# An antibody Fv against a core-binding domain

The starting design is an antibody Fv set against a core-binding (CB) domain-containing protein from Actinomycetes. Every structure and binding outcome here is computed, not measured.

Target: MSRDDVAAAQGALLRAVLAGADVPPGFDPEVVRVEAAALLGKRRRIVRDIDPETADALGDRFAELFAEYARGNPRRSGSRFREDAAAFAEWAVEHGHLPRARRRWWRKER

Starting design: VH: QVQLQESGPGLVAPSQSLSITCTVSGFSLSSSWINWVRQPPGKGLEWLGMIFSSGTASYNSALKSRLSISKDNSKSQVFLKMNSLHTDDTARYYCAREKSTSFFYWGQGTTLTVSS VL: DIVLTQSPASLSASVGETVTITCRASGNIRKNLAWYQQKQGKSPQLLVYYASYLVDGVPSRFSGSGSGTQYSLKINSLQPDDFGSYYCQHHRKSPYTFGGGTKLEIK

The predicted pose of the binder on its target:
Amino acid sequence: MSRDDVAAAQGALLRAVLAGADVPPGFDPEVVRVEAAALLGKRRRIVRDIDPETADALGDRFAELFAEYARGNPRRSGSRFREDAAAFAEWAVEHGHLPRARRRWWRKER
Amino acid sequence: QVQLQESGPGLVAPSQSLSITCTVSGFSLSSSWINWVRQPPGKGLEWLGMIFSSGTASYNSALKSRLSISKDNSKSQVFLKMNSLHTDDTARYYCAREKSTSFFYWGQGTTLTVSS
Amino acid sequence: DIVLTQSPASLSASVGETVTITCRASGNIRKNLAWYQQKQGKSPQLLVYYASYLVDGVPSRFSGSGSGTQYSLKINSLQPDDFGSYYCQHHRKSPYTFGGGTKLEIK
């Protein structure tokens, strides 16, 4: 197997795990599904920790909304979780899940 | 323009099953969250459950054993099914589209009477 | 389950008066509270979401307030069109229960 073949297979696996793309040949779909769910859960927990007020405003809807956001907004190489948290909050406003407000009304509950 | 319309059987005997259809227009079910609410005559509102854009459903725990919510995105329809009906299930049944966690758009509702 | 206790259950008031309806939650709902109006024979209509945000087109004489477990809907300068039933609802965690309602009757 050439270095180019390995790099292509690794890239395809990352897209399947991080963005829900088709599982590449030679990988078990069940293993990829489990890994993708674990990475989504880790990403979601980190975003909640960075911006607990936005997660709190969404209540128990946060997990499903974050999953919807993540499917359309895979992590980019080198991106920071603080940027991810800000992008999720803006995504939620843009898609009508949170009201747009001059000041984030939900943050003061700490 | 956003519209929701419920349709159902009107009258059903006890112990039978109910199926109510919510037909929507002016928005896509594949990106929307739909809630079901009922109101017995002269009484308050009761949340029954919801279906997420993904097709995953969540239910009021008091009704979960009898209740099923599903949808068909291509037909713009959401389905509420309830088994083992009692006379206490007599109510007006609504579907509503959620926005900002609240129910901005309601259907006009459909009345179900459960009677011998 | 989070229980919403709404009071009063019924209320009579005159045109021009100011009324306040309260909704108390059995646990902290962090402003995940909505208010609905239901006129006789009609579907509910959303008035206020996130405790204090007024839906476009709702008259400014309506206002919502509160935090934690205590919430209020205030109607200033009551009009004949305001008569009907009012419900609070939380969206903190499933089940998303409603308050018992307040029937507002105009004298």

Numbering runs sequentially along each chain. Binder residues are labelled heavy or light; unlabelled residues are the target's.

The heavy chain lies against a helix bearing Arg61, Glu64, Leu65 and Glu68, with heavy Glu98 forming a salt bridge to Arg61. The light chain meets Asp56 and Asp60, and rests tyrosines on Pro99 and Trp105. Each variant is compared with the reference, the best design so far.

## The light loops near Asp56

Q: If light R30N were made, would predicted binding suffer?

A: No, it would hold steady. Light Arg30 forms a salt bridge with Asp56, whereas the shorter, neutral asparagine only grazes Asp56 and Ala57. That charge pair appears dispensable.

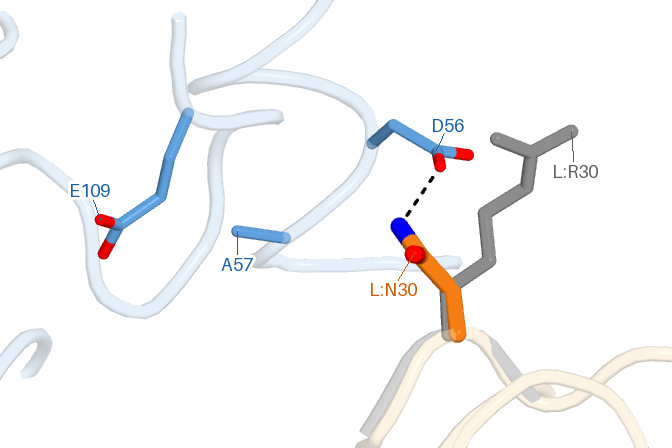
Light R30N near Asp56, Ala57 and Glu109, with the old side chain gray, the new one orange and target residues blue. In every panel, a dashed line is a polar contact in that particular model; some don't hold up in repeat predictions, and the text doesn't count them.

Q: Would light R30A bind any differently from the reference?

A: Essentially no differently, by prediction. Alanine has neither charge nor reach and hardly meets Asp56, again suggesting that the salt bridge adds little.

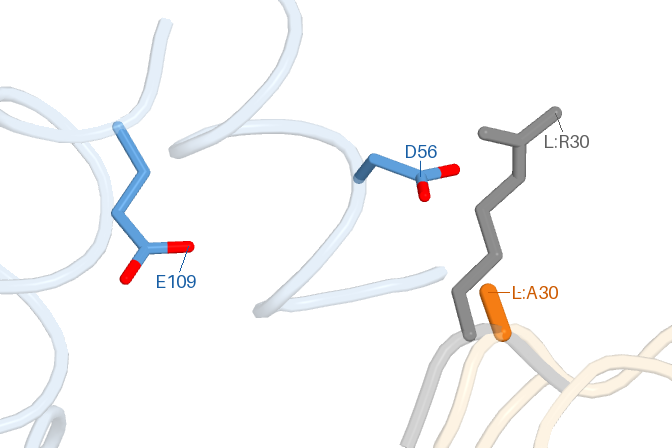
Light R30A with Asp56 and Glu109.

Q: What happens to binding with light N32S?

A: It is expected to stay level. Light Asn32 brushes Asp56 and Ala57, and serine brushes only Ala57. Light Tyr50 gains a hydrogen bond to the Ala57 backbone, with no evident benefit.

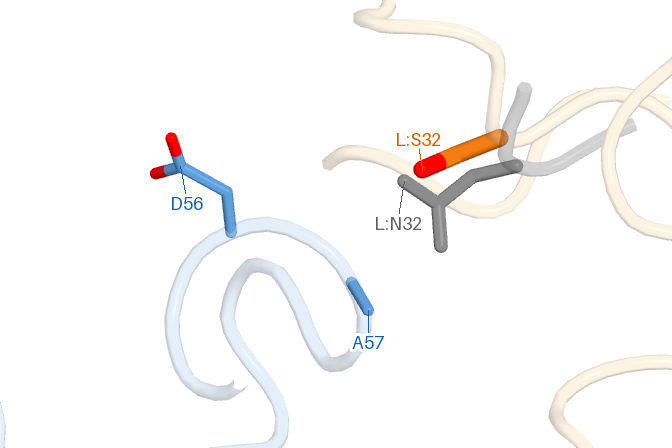
Light N32S beside Asp56 and Ala57.

Q: Would light R92Y cost any binding?

A: No, modelled binding holds. The arginine's salt bridge and hydrogen bond with Asp56 give way to tyrosine packing on Gly59, and light Tyr53 and light Lys93 lose contact with Ala101 and Asp60, respectively. The backbone hydrogen bond to Asp60 survives and may matter more than the side chain.

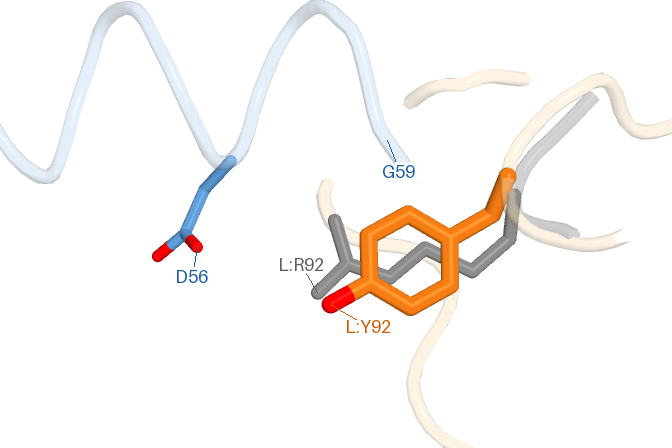
Light R92Y with Asp56 and Gly59.

## Heavy CDR3 and light CDR1

Q: Would heavy T101I bind differently from the reference?

A: Not appreciably, as computed. Heavy Thr101 packs against Arg61, and the more hydrophobic isoleucine reaches Leu58 too, apparently to little advantage.

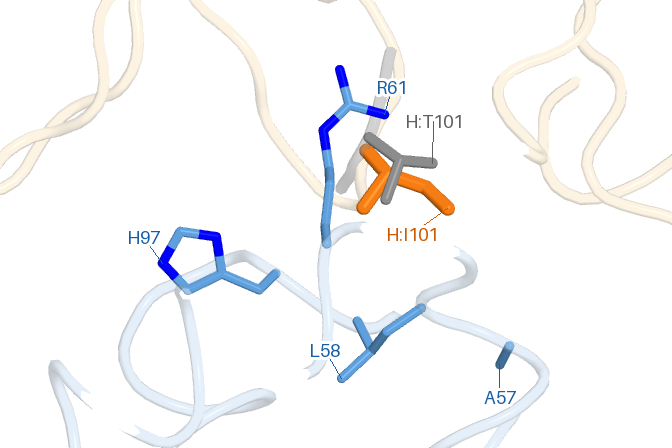
Heavy T101I among Ala57, Leu58, Arg61 and His97.

Q: How does binding respond to light K31P?

A: The prediction stays level. Proline keeps the lysine's packing on Trp105 and adds Ala57. Light Asn32 and light Tyr50 gain hydrogen bonds to the Ala57 backbone, while light Arg30 lets go of Asp56. These changes may offset one another.

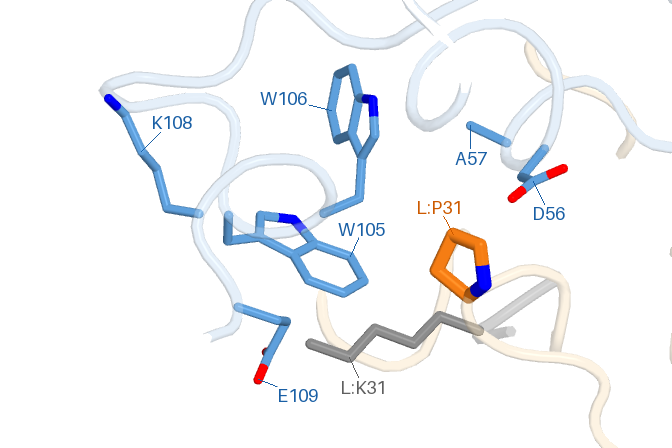
Light K31P near Asp56, Ala57 and Trp105.

Q: If heavy T101A were made, would binding suffer?

A: No, it is predicted to hold. Alanine still lies against Arg61, though heavy Lys99 slips off Gly96. With isoleucine also tolerated, the threonine's hydroxyl seems unnecessary.

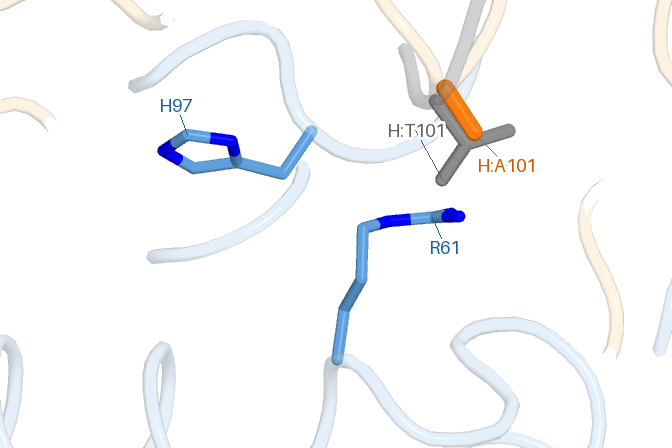
Heavy T101A with Arg61 and His97.

Q: Would light K31N bind any differently?

A: Essentially no differently in the model. Asparagine packs on Trp105 as lysine does, and heavy Lys99 again leaves Gly96. Light position 31 appears to need no positive charge. None of these swaps is kept.

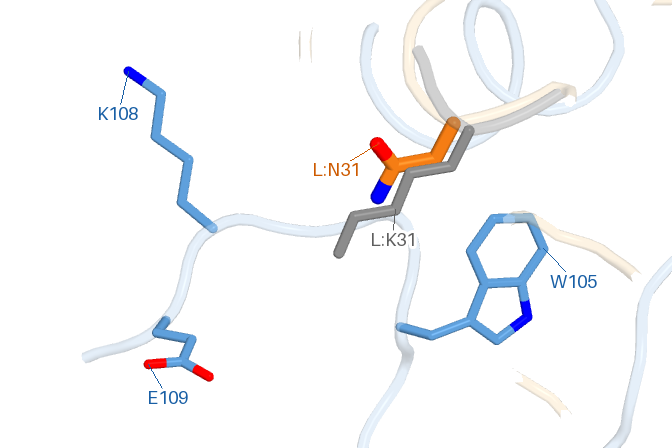
Light K31N with Trp105, Lys108 and Glu109.

Q: What happens to binding with heavy K99R?

A: Predicted binding improves, and this variant becomes the reference. The lysine rests on Gly96, while arginine keeps the charge but only skims that residue. Light Asn32 gains a hydrogen bond to the Ala57 backbone, and light Tyr53 loses Ala101. That bond also appears with light K31P, without benefit, so the contacts leave this gain unexplained.

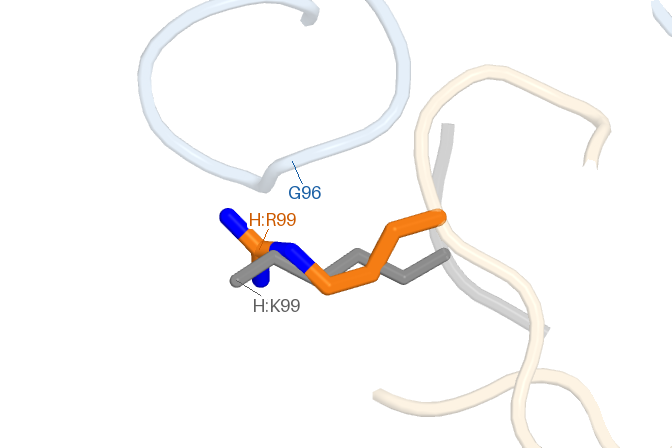
Heavy K99R beside Gly96.

Q: If light R30Y were added, would binding suffer?

A: Yes, it is predicted to suffer, and the swap is dropped. Tyrosine touches Asp56 without the salt bridge, but asparagine and alanine give up that bridge harmlessly in the starting design. Here light Tyr50 gains Leu98 and light Arg92 gains Gly59, while heavy Trp33 loses packing on Glu64 and heavy Glu98 on Arg61. The bulky ring may shift how the whole Fv sits.

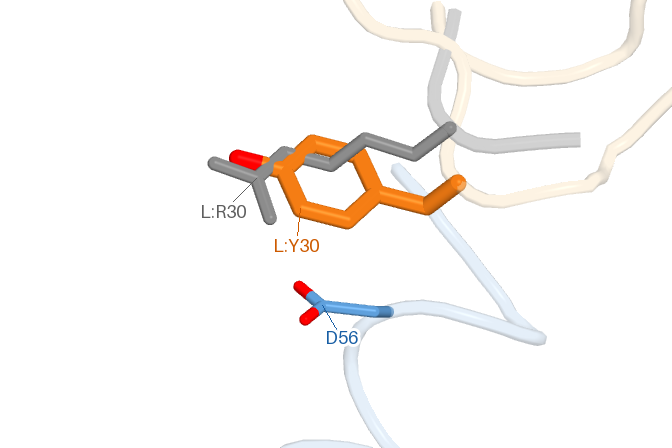
Light R30Y beside Asp56.

## Around Asp60, Arg61 and Glu64

Q: Would heavy S58R together with light H91T bind differently from the reference?

A: Yes, more strongly by prediction, and both swaps are carried forward. Heavy Ser58 has no lasting target contact, whereas the long, positive arginine reaches Asp60, packing against it, forming a salt bridge and hydrogen bonding to its backbone. Light Thr91 keeps the backbone hydrogen bond that the histidine makes to Arg61 in the reference, and adds packing there. Light Arg92 gains Gly59, and heavy Trp33 loses Glu64. The new charge pair is a plausible cause, but neither swap is tested alone.

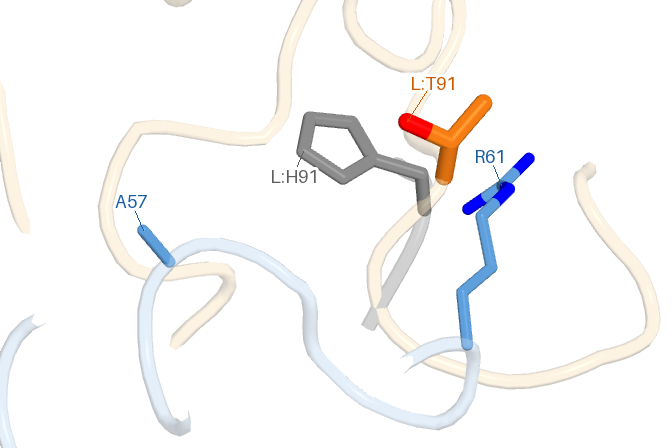
Light H91T with Ala57 and Arg61.

Q: What happens to binding with heavy W33L?

A: It is expected to improve, making this variant the reference. Tryptophan lies against Arg61, Leu65 and His97; leucine keeps only the last two, and light Thr91 also stops packing on Arg61. However, heavy Phe52 now reaches Arg61 and Leu65, and heavy Thr56 hydrogen bonds to Glu64. The smaller hydrophobic side chain plausibly lets heavy CDR2 settle against the helix.

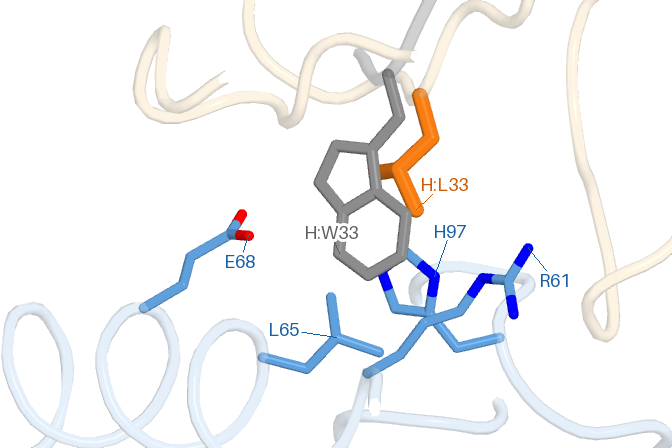
Heavy W33L among Arg61, Leu65, Glu68 and His97.

## The contacts at Ala57 and Glu68

Q: If light N32W were made, would binding suffer?

A: Yes, modelled binding weakens, so the asparagine stays. Tryptophan keeps the hydrogen bond to the Ala57 backbone and adds packing on Ala57, but light Tyr50 loses its own contact there. The large ring may crowd its neighbor.

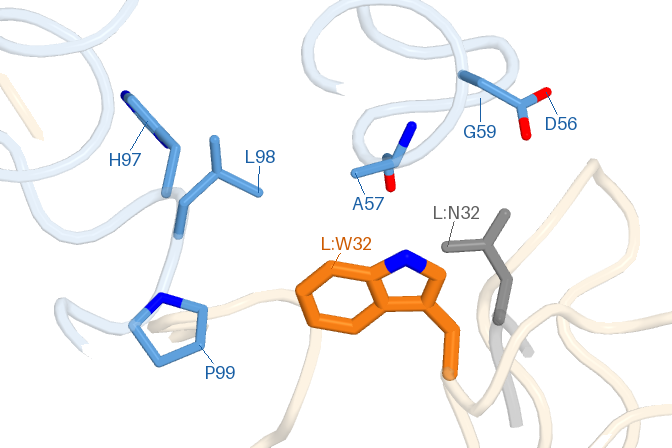
Light N32W near Asp56, Ala57, Gly59 and Pro99.

Q: Would light N32V bind differently from the reference?

A: Essentially no differently, as predicted, and it is not kept. Valine gives up the hydrogen bond to Ala57 and only grazes Ala57 and Arg61, while light Thr91 gains a hydrogen bond to Arg61. Taken with serine and tryptophan, this suggests that size matters more here than polarity.

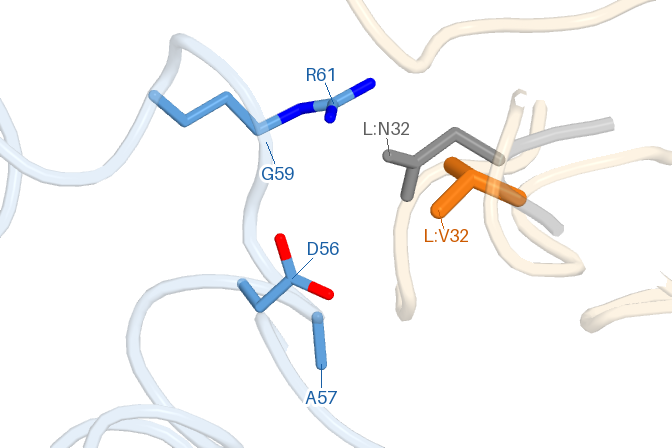
Light N32V with Asp56, Ala57, Gly59 and Arg61.

Q: What happens to binding with heavy S53R?

A: Computed binding stays level, and the reference stands. By now heavy Ser53 scarcely reaches Glu68. Arginine forms a salt bridge with it, hydrogen bonds to His97 and the His95 backbone, and packs on all three. The contacts don't explain why this brings nothing; stripping water from a flexible, charged side chain may cancel the benefit.

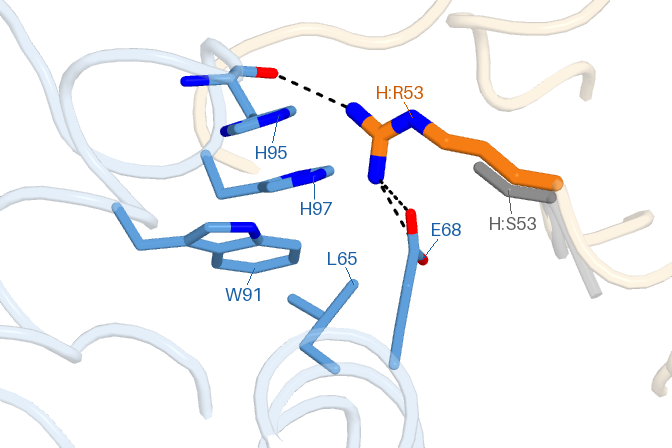
Heavy S53R with Glu68, His95 and His97.

## What the target wants

The best design carries heavy W33L, S58R and K99R with light H91T. It is predicted to bind far better than the start, through a confidently modelled interface.

Final design: VH: QVQLQESGPGLVAPSQSLSITCTVSGFSLSSSLINWVRQPPGKGLEWLGMIFSSGTARYNSALKSRLSISKDNSKSQVFLKMNSLHTDDTARYYCARERSTSFFYWGQGTTLTVSS VL: DIVLTQSPASLSASVGETVTITCRASGNIRKNLAWYQQKQGKSPQLLVYYASYLVDGVPSRFSGSGSGTQYSLKINSLQPDDFGSYYCQHTRKSPYTFGGGTKLEIK

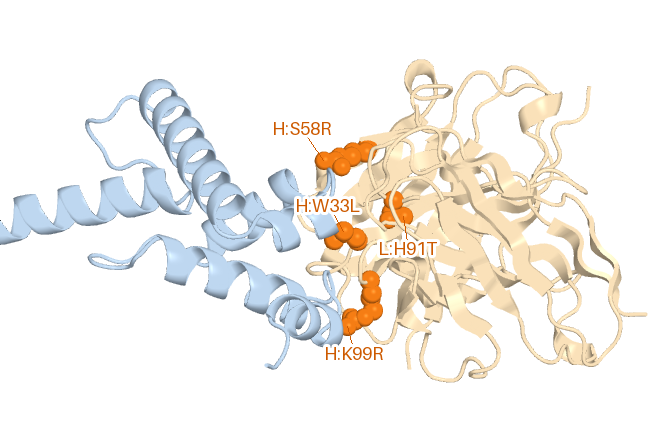
The whole final complex, with the target pale blue, the binder pale orange and side chains that differ from the start as orange spheres.

The predictions favor an interface centered on Asp60 and Arg61. Heavy Arg58 and heavy Glu98 supply their opposite charges, while light Tyr96 and the backbone of light positions 91, 92 and 94 supply hydrogen bonds. Heavy Arg58 is supported only in combination with light Thr91.

Along the helix, they favor leucine over tryptophan at heavy 33, with aromatic heavy Phe52 covering Arg61 and Leu65, and the hydroxyls of heavy Ser54 and heavy Thr56 meeting Glu64. Arginine is preferred to lysine at heavy 99, for unclear reasons. Light tyrosines 49, 50 and 53 cover the patch around Pro99 and Trp105, though no variant tests them.

Light 31, light 92 and heavy 101 tolerate the swaps tried, and salt bridges to Asp56 or Glu68 bring no clear predicted reward. The predictions favor a compact side chain at light 32, and argue against bulky aromatics there and at light 30.